The target is the VRR-NUC domain-containing protein of an uncultured Caudovirales phage.

Target sequence: MHQFIHVRVPVGKRLPMTVSEKIFQDQVIKVARMQQWLVFHASPSSPRPGVWRSDGNGFPDLVLVSTSVPSRGVIFCELKTAEGKLSAEQEKYARCLINAGIEYHLWRPRDLDAIAARLGRQAKIQ

Starting binder sequence: MSDASSERFRALVKEIILRSQSMSEEELERYAREVIGGIDSKGFSRPQKFILRALLNWLIRQKREARRRRRR

Co-folded model of the target and the binder:
């Protein structure tokens, strides 16, 4: 007979459930695109010497731009796993974005419902 | 907590992003130099100027990454 804990998984083998950053990123990108946001996603690259550019170190993972109905502006967001933390450079960018008046979010997999609500009209996901 | 100055800055950020979509990497680099070259005369705050420079560099990087993906 099943217990309320469900499954007869061996008691000594409890593994934490983690959503990989890639799976979470793909989920957010899918929702954004379905809600007609343009998605700009940083990829790793080598910096050139003598330039102040960061290879995305600290710059938010995604920039979302609404270009269609409804027009909803620009969102910068950092995507982390449940246990991920902002680096010092990431926090610097977040503070500068907020101080500049730009919408910024730190999102984790547990935020998926709030993400969907922010990006669309919830009922319009196709 | 609306602020007309912040709204003007946000509108500029959105405009830069949208215009960059139709530009090549080289066109965007030239555009970025023009924007940055005029940045100190536009009355932006220090955080706003930092974000504009970071955004333009990031957009150029996105064009470079998109080009790499198109090469098998």
């Amino acid at each position: 007979m099943h217990q309320f804990i469900h499954v007869r998984v061996p008691v000594g083998k409890r593994l934490p459930m983690t959503v990989s950053e890639k799976i979470f990123q793909d989920q957010v990108i899918k929702v954004a695109r379905m809600q007609q946001w343009l998605v700009f996603h940083a990829s790793p690259s080598s910096p050139r010497p003598g330039v102040w550019r960061s290879d995305g170190n600290g710059f938010p993972d995604l920039v979302l731009v609404s270009t269609s109905v409804p027009s909803r502006g620009v969102i910068f967001c950092e995507l982390k796993t449940a246990e991920g933390k902002l680096s010092a450079e990431q926090e610097k960018y977040a503070r500068c974005l907020i101080n500049a008046g730009i919408e910024y979010h730190l999102w984790r997999p547990r935020d998926l419902d709030a993400i969907a609500a922010r990006l669309g009209r919830q009922a319009k996901i196709q | 907590m609306s602020d007309a100055s912040s709204e003007r800055f946000r509108a500029l950020v959105k405009e830069i992003i949208l215009r960059s979509q139709s530009m090549s990497e080289e066109e965007l680099e030239r555009y970025a130099r023009e924007v940055i070259g005029g940045i100190d005369s536009k009355g932006f705050s220090r955080p706003q100027k930092f974000i504009l420079r970071a955004l333009l560099n990031w957009l150029i990087r996105q064009k470079r990454e998109a080009r790499r993906r198109r090469r098998r």

All structures here are models, and every effect on binding is a prediction that no experiment has tested.

The first mutant is V13N+R61L. Binder V13, in helix 1, lies against target F76 and I102, while R61, in helix 3, grazes target D55. The mutant is a poorer predicted binder than the starting design, which remains the incumbent. It cannot be placed reliably on the target. A polar amide probably suits the hydrophobic site less well than valine, although R61L may contribute.

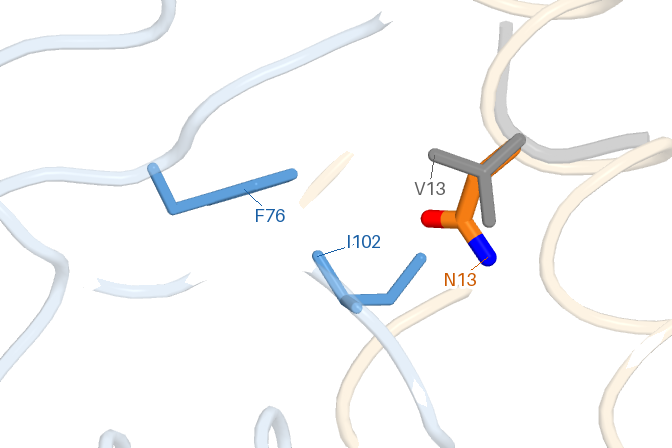
V13N beside target F76 and I102, with the old side chain in gray, the new one in orange and target residues in blue. In every panel, a dashed line is a polar contact in that particular model; only those that persist from model to model count as bonds in the text.

L18H+F50Q alters both helices. Binder L18 touches target V65, and F50 rests on the target helix bearing K92, Y93 and C96. Predicted binding is reduced, and the binding mode becomes uncertain. Both changes replace nonpolar surface with polar groups, so either could be responsible.

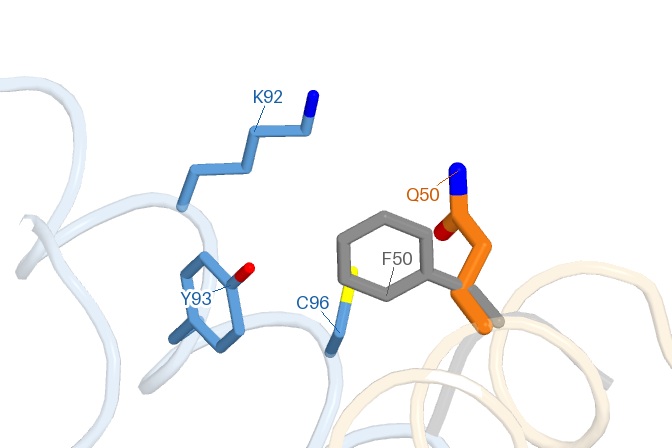
F50Q, superposed on the earlier pose, with target K92, Y93 and C96.

R64K+E65A changes two residues late in binder helix 3, neither in sustained contact with the target. The pair is predicted to be beneficial, and this mutant becomes the incumbent. The new residues make no lasting contact either, so contacts do not explain the gain. Alanine's preference for helices or the removal of a negative charge might matter.

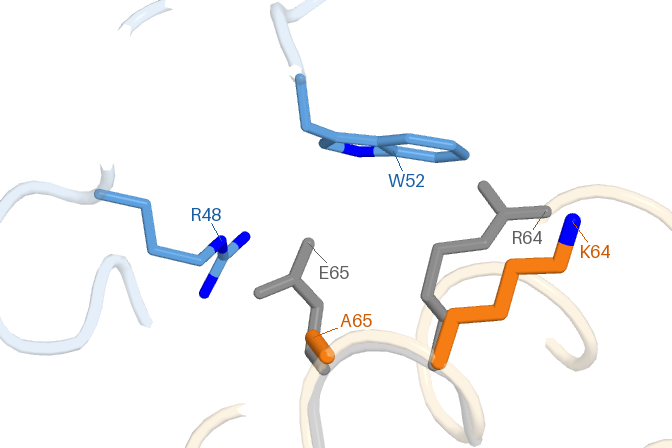
R64K+E65A, with target R48 and W52.

I51E+W58F acts on the middle of helix 3. Binder I51 meets target C96 and L97, and W58 spreads across target F40, H41, F59 and V63. Predicted binding is greatly reduced, with no dependable model of the complex. Burying a carboxylate is costly, and phenylalanine covers less area than tryptophan, but the two effects cannot be separated here.

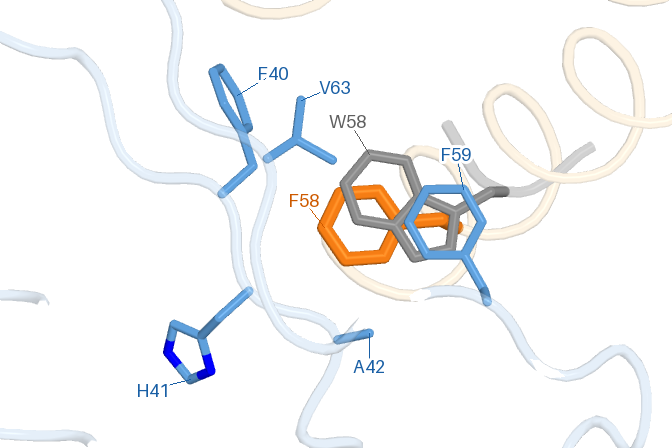
W58F, with target F40, H41, A42, F59 and V63.

In L18N+W58Y, the binder's leucine against target V65 becomes an amide, and the tryptophan over the patch around target F40 and F59 becomes a phenol. This is a much poorer predicted binder, and its position on the target is unresolved. An aromatic ring at 58 is not enough in this combination, although the loss of L18 could also account for the result.

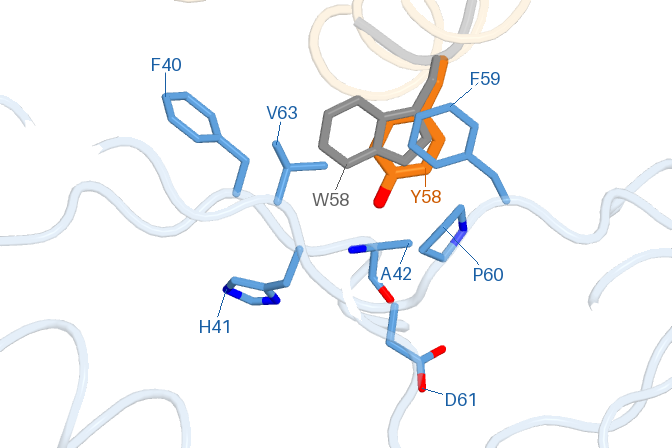
W58Y, superposed on the earlier pose, with target residues including F40, H41, F59 and V63.

F50Q now appears alone, removing the binder ring that lies on target K92, Y93 and C96. The change is predicted to be strongly deleterious, and no convincing pose remains. With nothing else altered, the loss belongs to position 50, where glutamine probably cannot reproduce the fit of a flat, nonpolar ring.

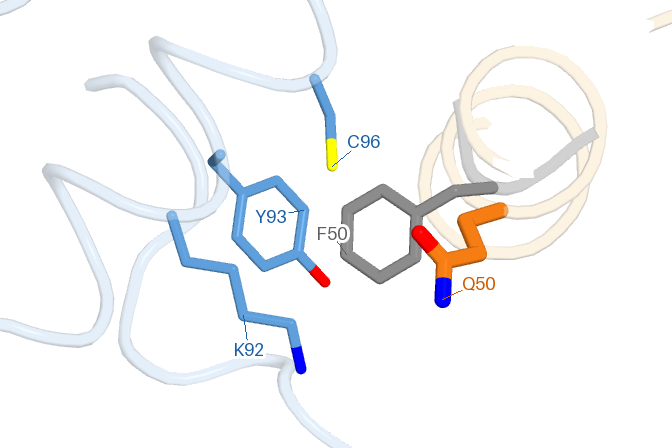
F50Q, with target K92, Y93 and C96.

I51F+R61T enlarges the binder side chain that touches target C96 and L97 and shortens the arginine, which in the incumbent brushes target N57. Predicted binding is reduced. F51 keeps L97 and reaches target F59 and F76 but gives up C96, while T61 makes no lasting contact. Binder A54 also loses target F59, and W58 loses target H41. The larger ring may win its contacts by displacing its neighbors, though R61T is not excluded as a cause.

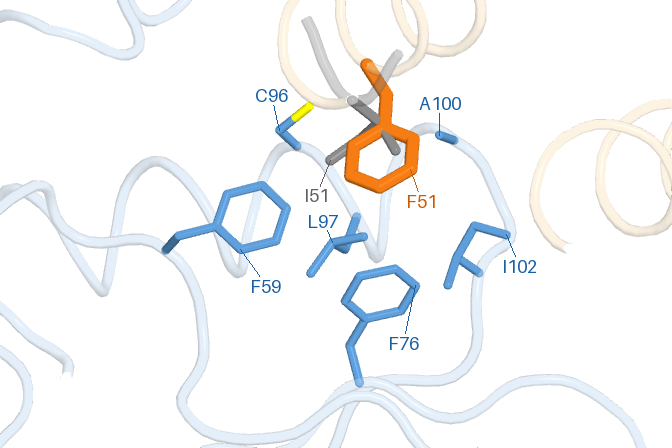
I51F, with target F59, F76, C96, L97, A100 and I102.

K14E reverses a charge in helix 1, where the binder's lysine lies along target V65 and hydrogen bonds to the backbone of target S66. The result is a much poorer predicted binder with no well-defined pose. Glutamate is shorter and cannot donate a hydrogen bond to a backbone carbonyl, so it likely forfeits both roles.

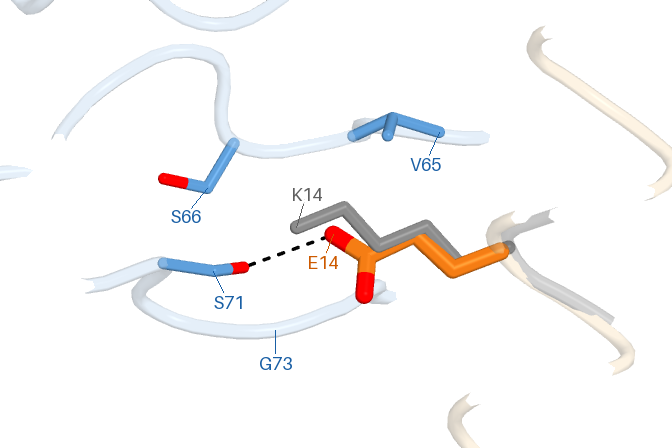
K14E, with target V65, S66, S71 and G73.

P47L+L55Q changes the binder proline that sits against target C96, N99 and A100, together with a leucine that only skims target F59 and F76. Predicted binding is sharply reduced, and the model cannot settle on an arrangement. Leucine may crowd the proline's site, or glutamine may bring unwelcome polarity near the aromatic rings.

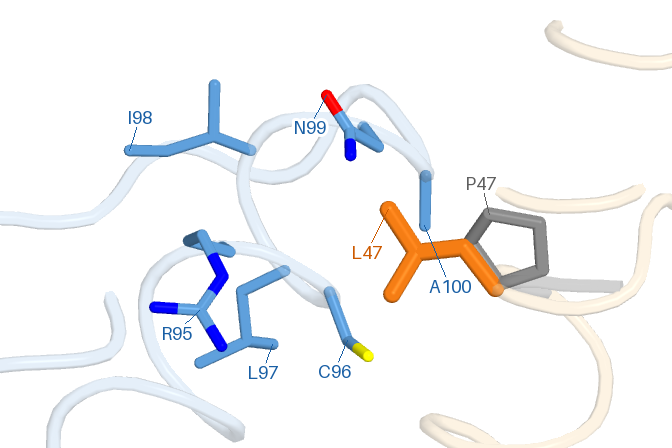
P47L, superposed on the earlier pose, with target residues R95 to A100.

P47L by itself replaces the same contact with target C96, N99 and A100 while retaining binder L55. It is predicted to be strongly deleterious, again without a reliable pose. The proline change is thus sufficient for a large loss, and the effect of L55Q remains unknown. Proline's compact ring may both fit the target surface and help define the start of helix 3.

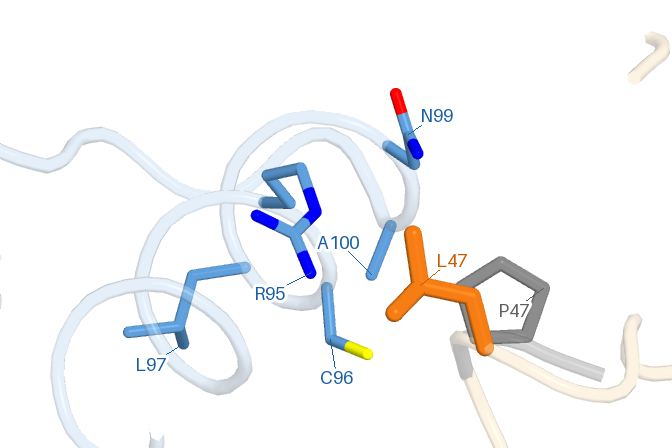
P47L, superposed on the earlier pose, with target R95, C96, L97, N99 and A100.

I17Q+R68Y pairs a change at binder I17, which contacts target F40 and V65, with one at R68, which has no regular partner. The mutant is a far poorer predicted binder, and its placement is uncertain. An amide on this hydrophobic patch is the more likely cause, but it is not tested alone.

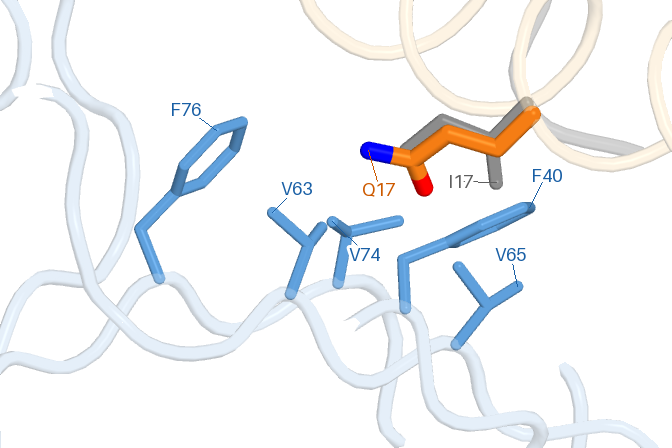
I17Q, with target F40, V63, V65, V74 and F76.

A65E+R68L restores the binder's original glutamate and removes a nearby arginine, at positions that have no persistent contact with the target. Predicted binding is reduced. E65 makes only a glancing contact with target S43, and L68 stays clear. The direction agrees with the earlier gain from R64K+E65A, but both comparisons involve a second change, and contacts explain neither.

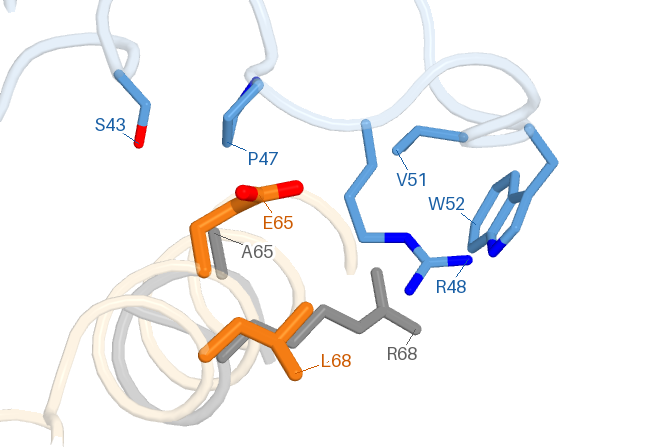
A65E+R68L, with target S43, P47, R48, V51 and W52.

F50H+R71I puts an imidazole in place of the binder ring on target K92, Y93 and C96, and changes a tail arginine that makes no stable contact. The combination is predicted to be highly deleterious and yields no trustworthy pose. Histidine is aromatic but smaller and more polar than phenylalanine, which makes it the stronger suspect.

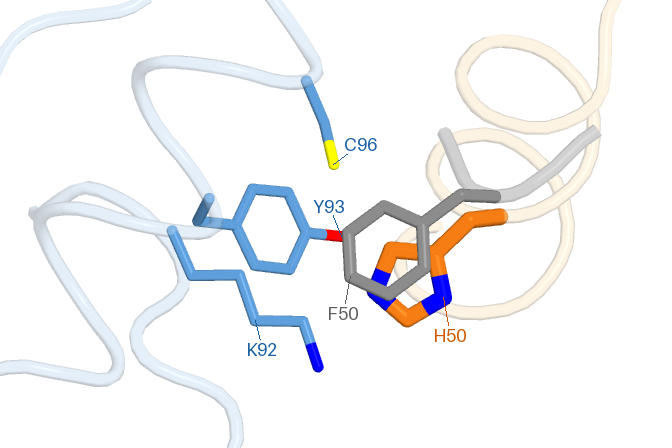
F50H, with target K92, Y93 and C96.

S6I+R61G changes two peripheral residues. Binder S6 lightly touches target A100 and G101, and R61 just reaches target N57. Predicted binding is greatly improved, and the mutant becomes the incumbent. I6 now sits against G101, while G61 has no lasting contact. Binder R10 no longer presses against G101, and W58 loses target F40. Isoleucine may cover the edge of the site better, or removing the arginine may relieve crowding. Neither change is isolated, and the contacts scarcely account for so large a gain.

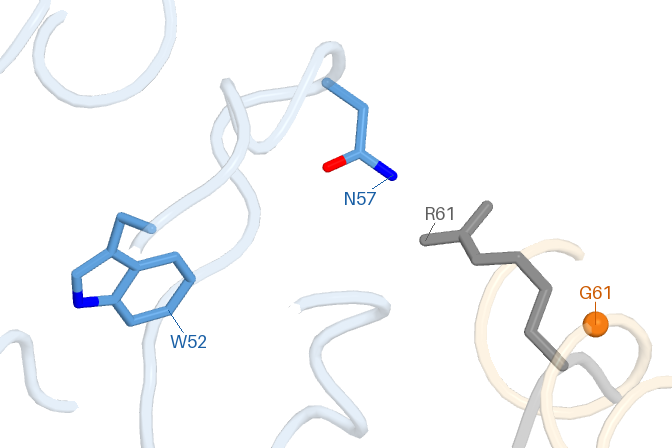
R61G, with target W52 and N57.

F50Y adds a hydroxyl to the binder ring resting on target K92, Y93 and C96. The mutant is a poorer predicted binder. Y50 retains only C96, and binder Q62 gains a contact with target A42. Accommodating the hydroxyl may shift the ring, suggesting that the site selects for more than aromatic character.

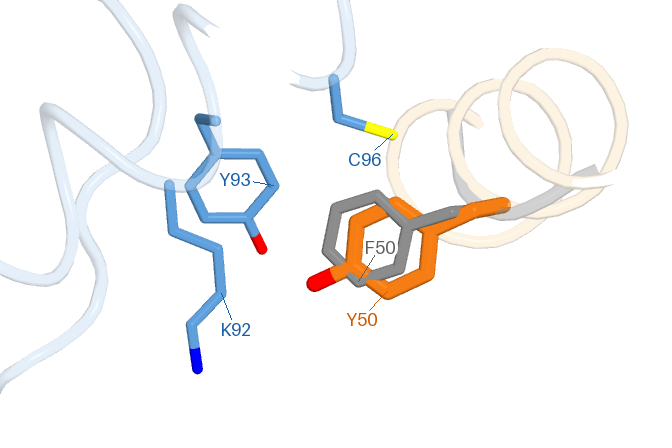
F50Y, with target K92, Y93 and C96.

I17L moves a branch in the binder side chain that meets target F40 and V65. Predicted binding is improved, and the change joins the incumbent. L17 keeps both partners and adds target V63. Elsewhere, binder Q21 gains target L38, W58 regains target F40, and L59 reaches F40 as well. Leucine branches farther from the backbone than isoleucine, which may let both helices settle more closely around this patch.

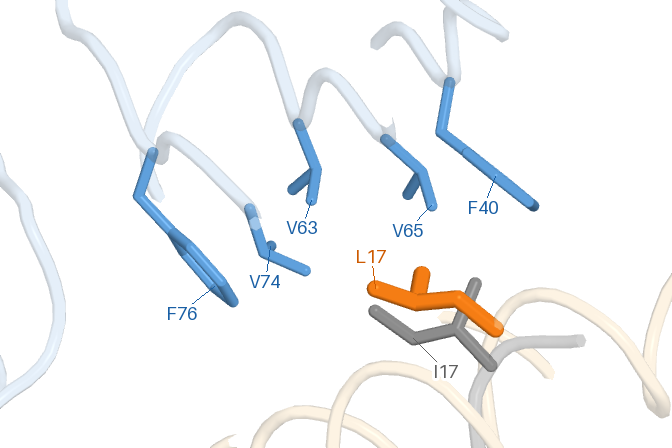
I17L, with target F40, V63, V65, V74 and F76.

F50N substitutes a short amide for the binder phenylalanine on target K92, Y93 and C96. It is predicted to be deleterious. The complex can still be modeled, but N50 retains only a faint contact with C96. Asparagine appears too small and polar to cover the face of this target helix.

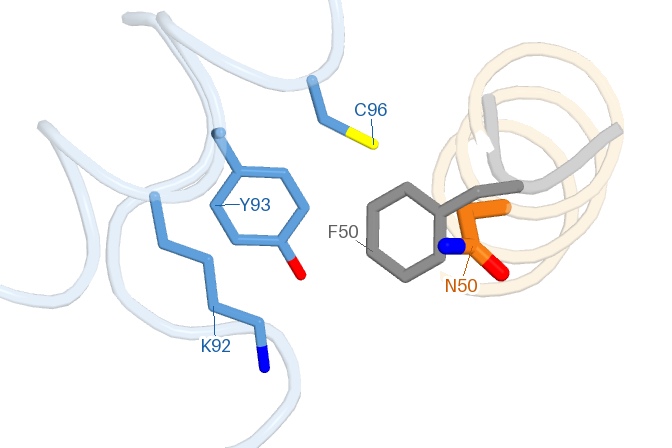
F50N, with target K92, Y93 and C96.

Q48S+F50M changes binder Q48, which touches target A100 and hydrogen bonds to its backbone, along with the ring on target K92, Y93 and C96. Predicted binding is greatly reduced, and the pose is no longer well defined. Serine may be too short to keep the hydrogen bond, and methionine, though nonpolar, lacks a rigid flat face. Either could explain the loss.

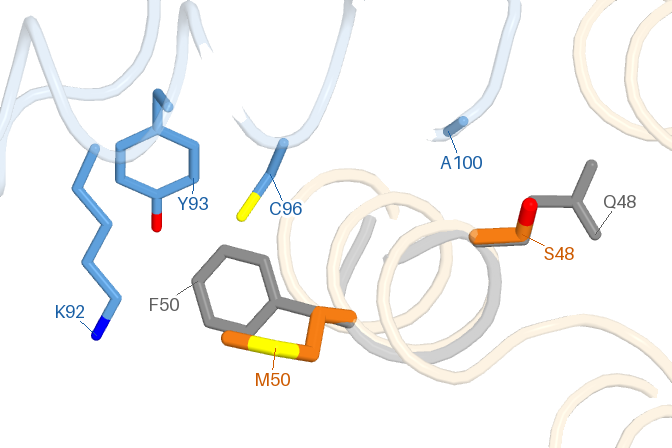
Q48S+F50M, superposed on the earlier pose, with target K92, Y93, C96 and A100.

W58D replaces the binder indole spanning target F40, H41, F59 and V63 with a small acid. This is a much poorer predicted binder. It adopts a different pose, in which D58 hydrogen bonds to the backbone of target V74 and touches target I102. These contacts belong to another arrangement and do not compensate. The original pose probably depends on a large ring covering the patch.

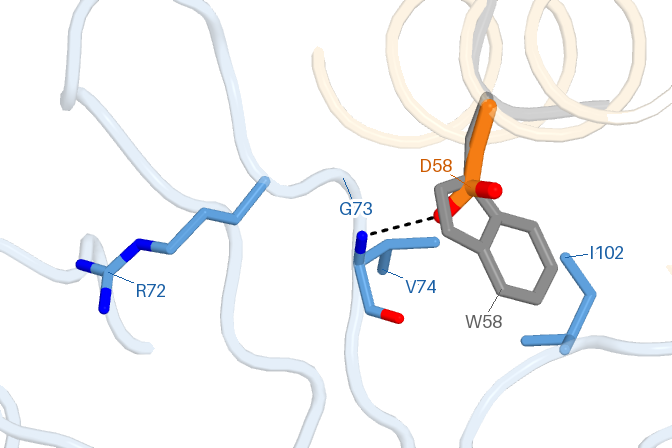
W58D, with the earlier binder superposed on the mutant's pose, beside target R72, G73, V74 and I102.

The best design carries S6I+I17L+R61G+R64K+E65A. It is a far better predicted binder than the starting design, and its interface is modeled with confidence.

Its sequence is: MSDASIERFRALVKEILLRSQSMSEEELERYAREVIGGIDSKGFSRPQKFILRALLNWLIGQKKAARRRRRR

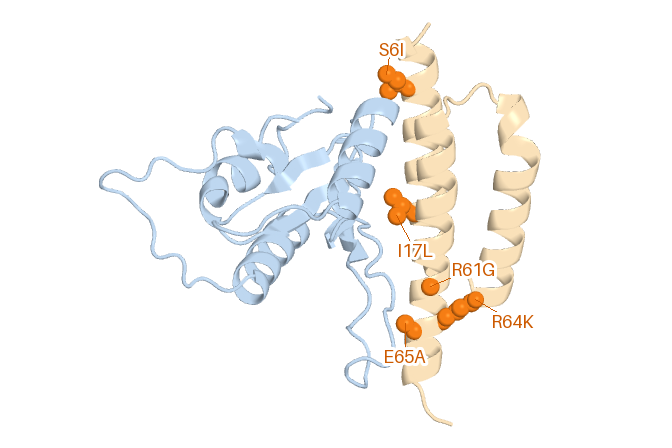
The whole final complex, with the target in pale blue, the binder in pale orange and side chains that differ from the start as orange spheres.

The predictions favor a binder that covers this target's largely hydrophobic surface with closely fitted side chains from two helices. On helix 1, leucine is preferred to isoleucine at 17, against target F40, V63 and V65, and lysine to glutamate at 14, where it hydrogen bonds to target S66 and S71. Binder F9, V13 and L18 complete the nonpolar face, although F9 is never varied and the other two change only in pairs.

On helix 3, the clearest preferences are proline at 47 beside target C96, N99 and A100, phenylalanine at 50 on target K92, Y93 and C96, and tryptophan at 58 over target F40, H41, F59 and V63. Paired changes also suggest keeping a medium-sized aliphatic residue at 51 and the glutamine at 48. At the margins, I6 with G61 and K64 with A65 are favored as pairs, for reasons that remain uncertain. The models argue against amides or acids on the hydrophobic patches, against charge reversal at 14, and against assuming that one aromatic ring can stand in for another.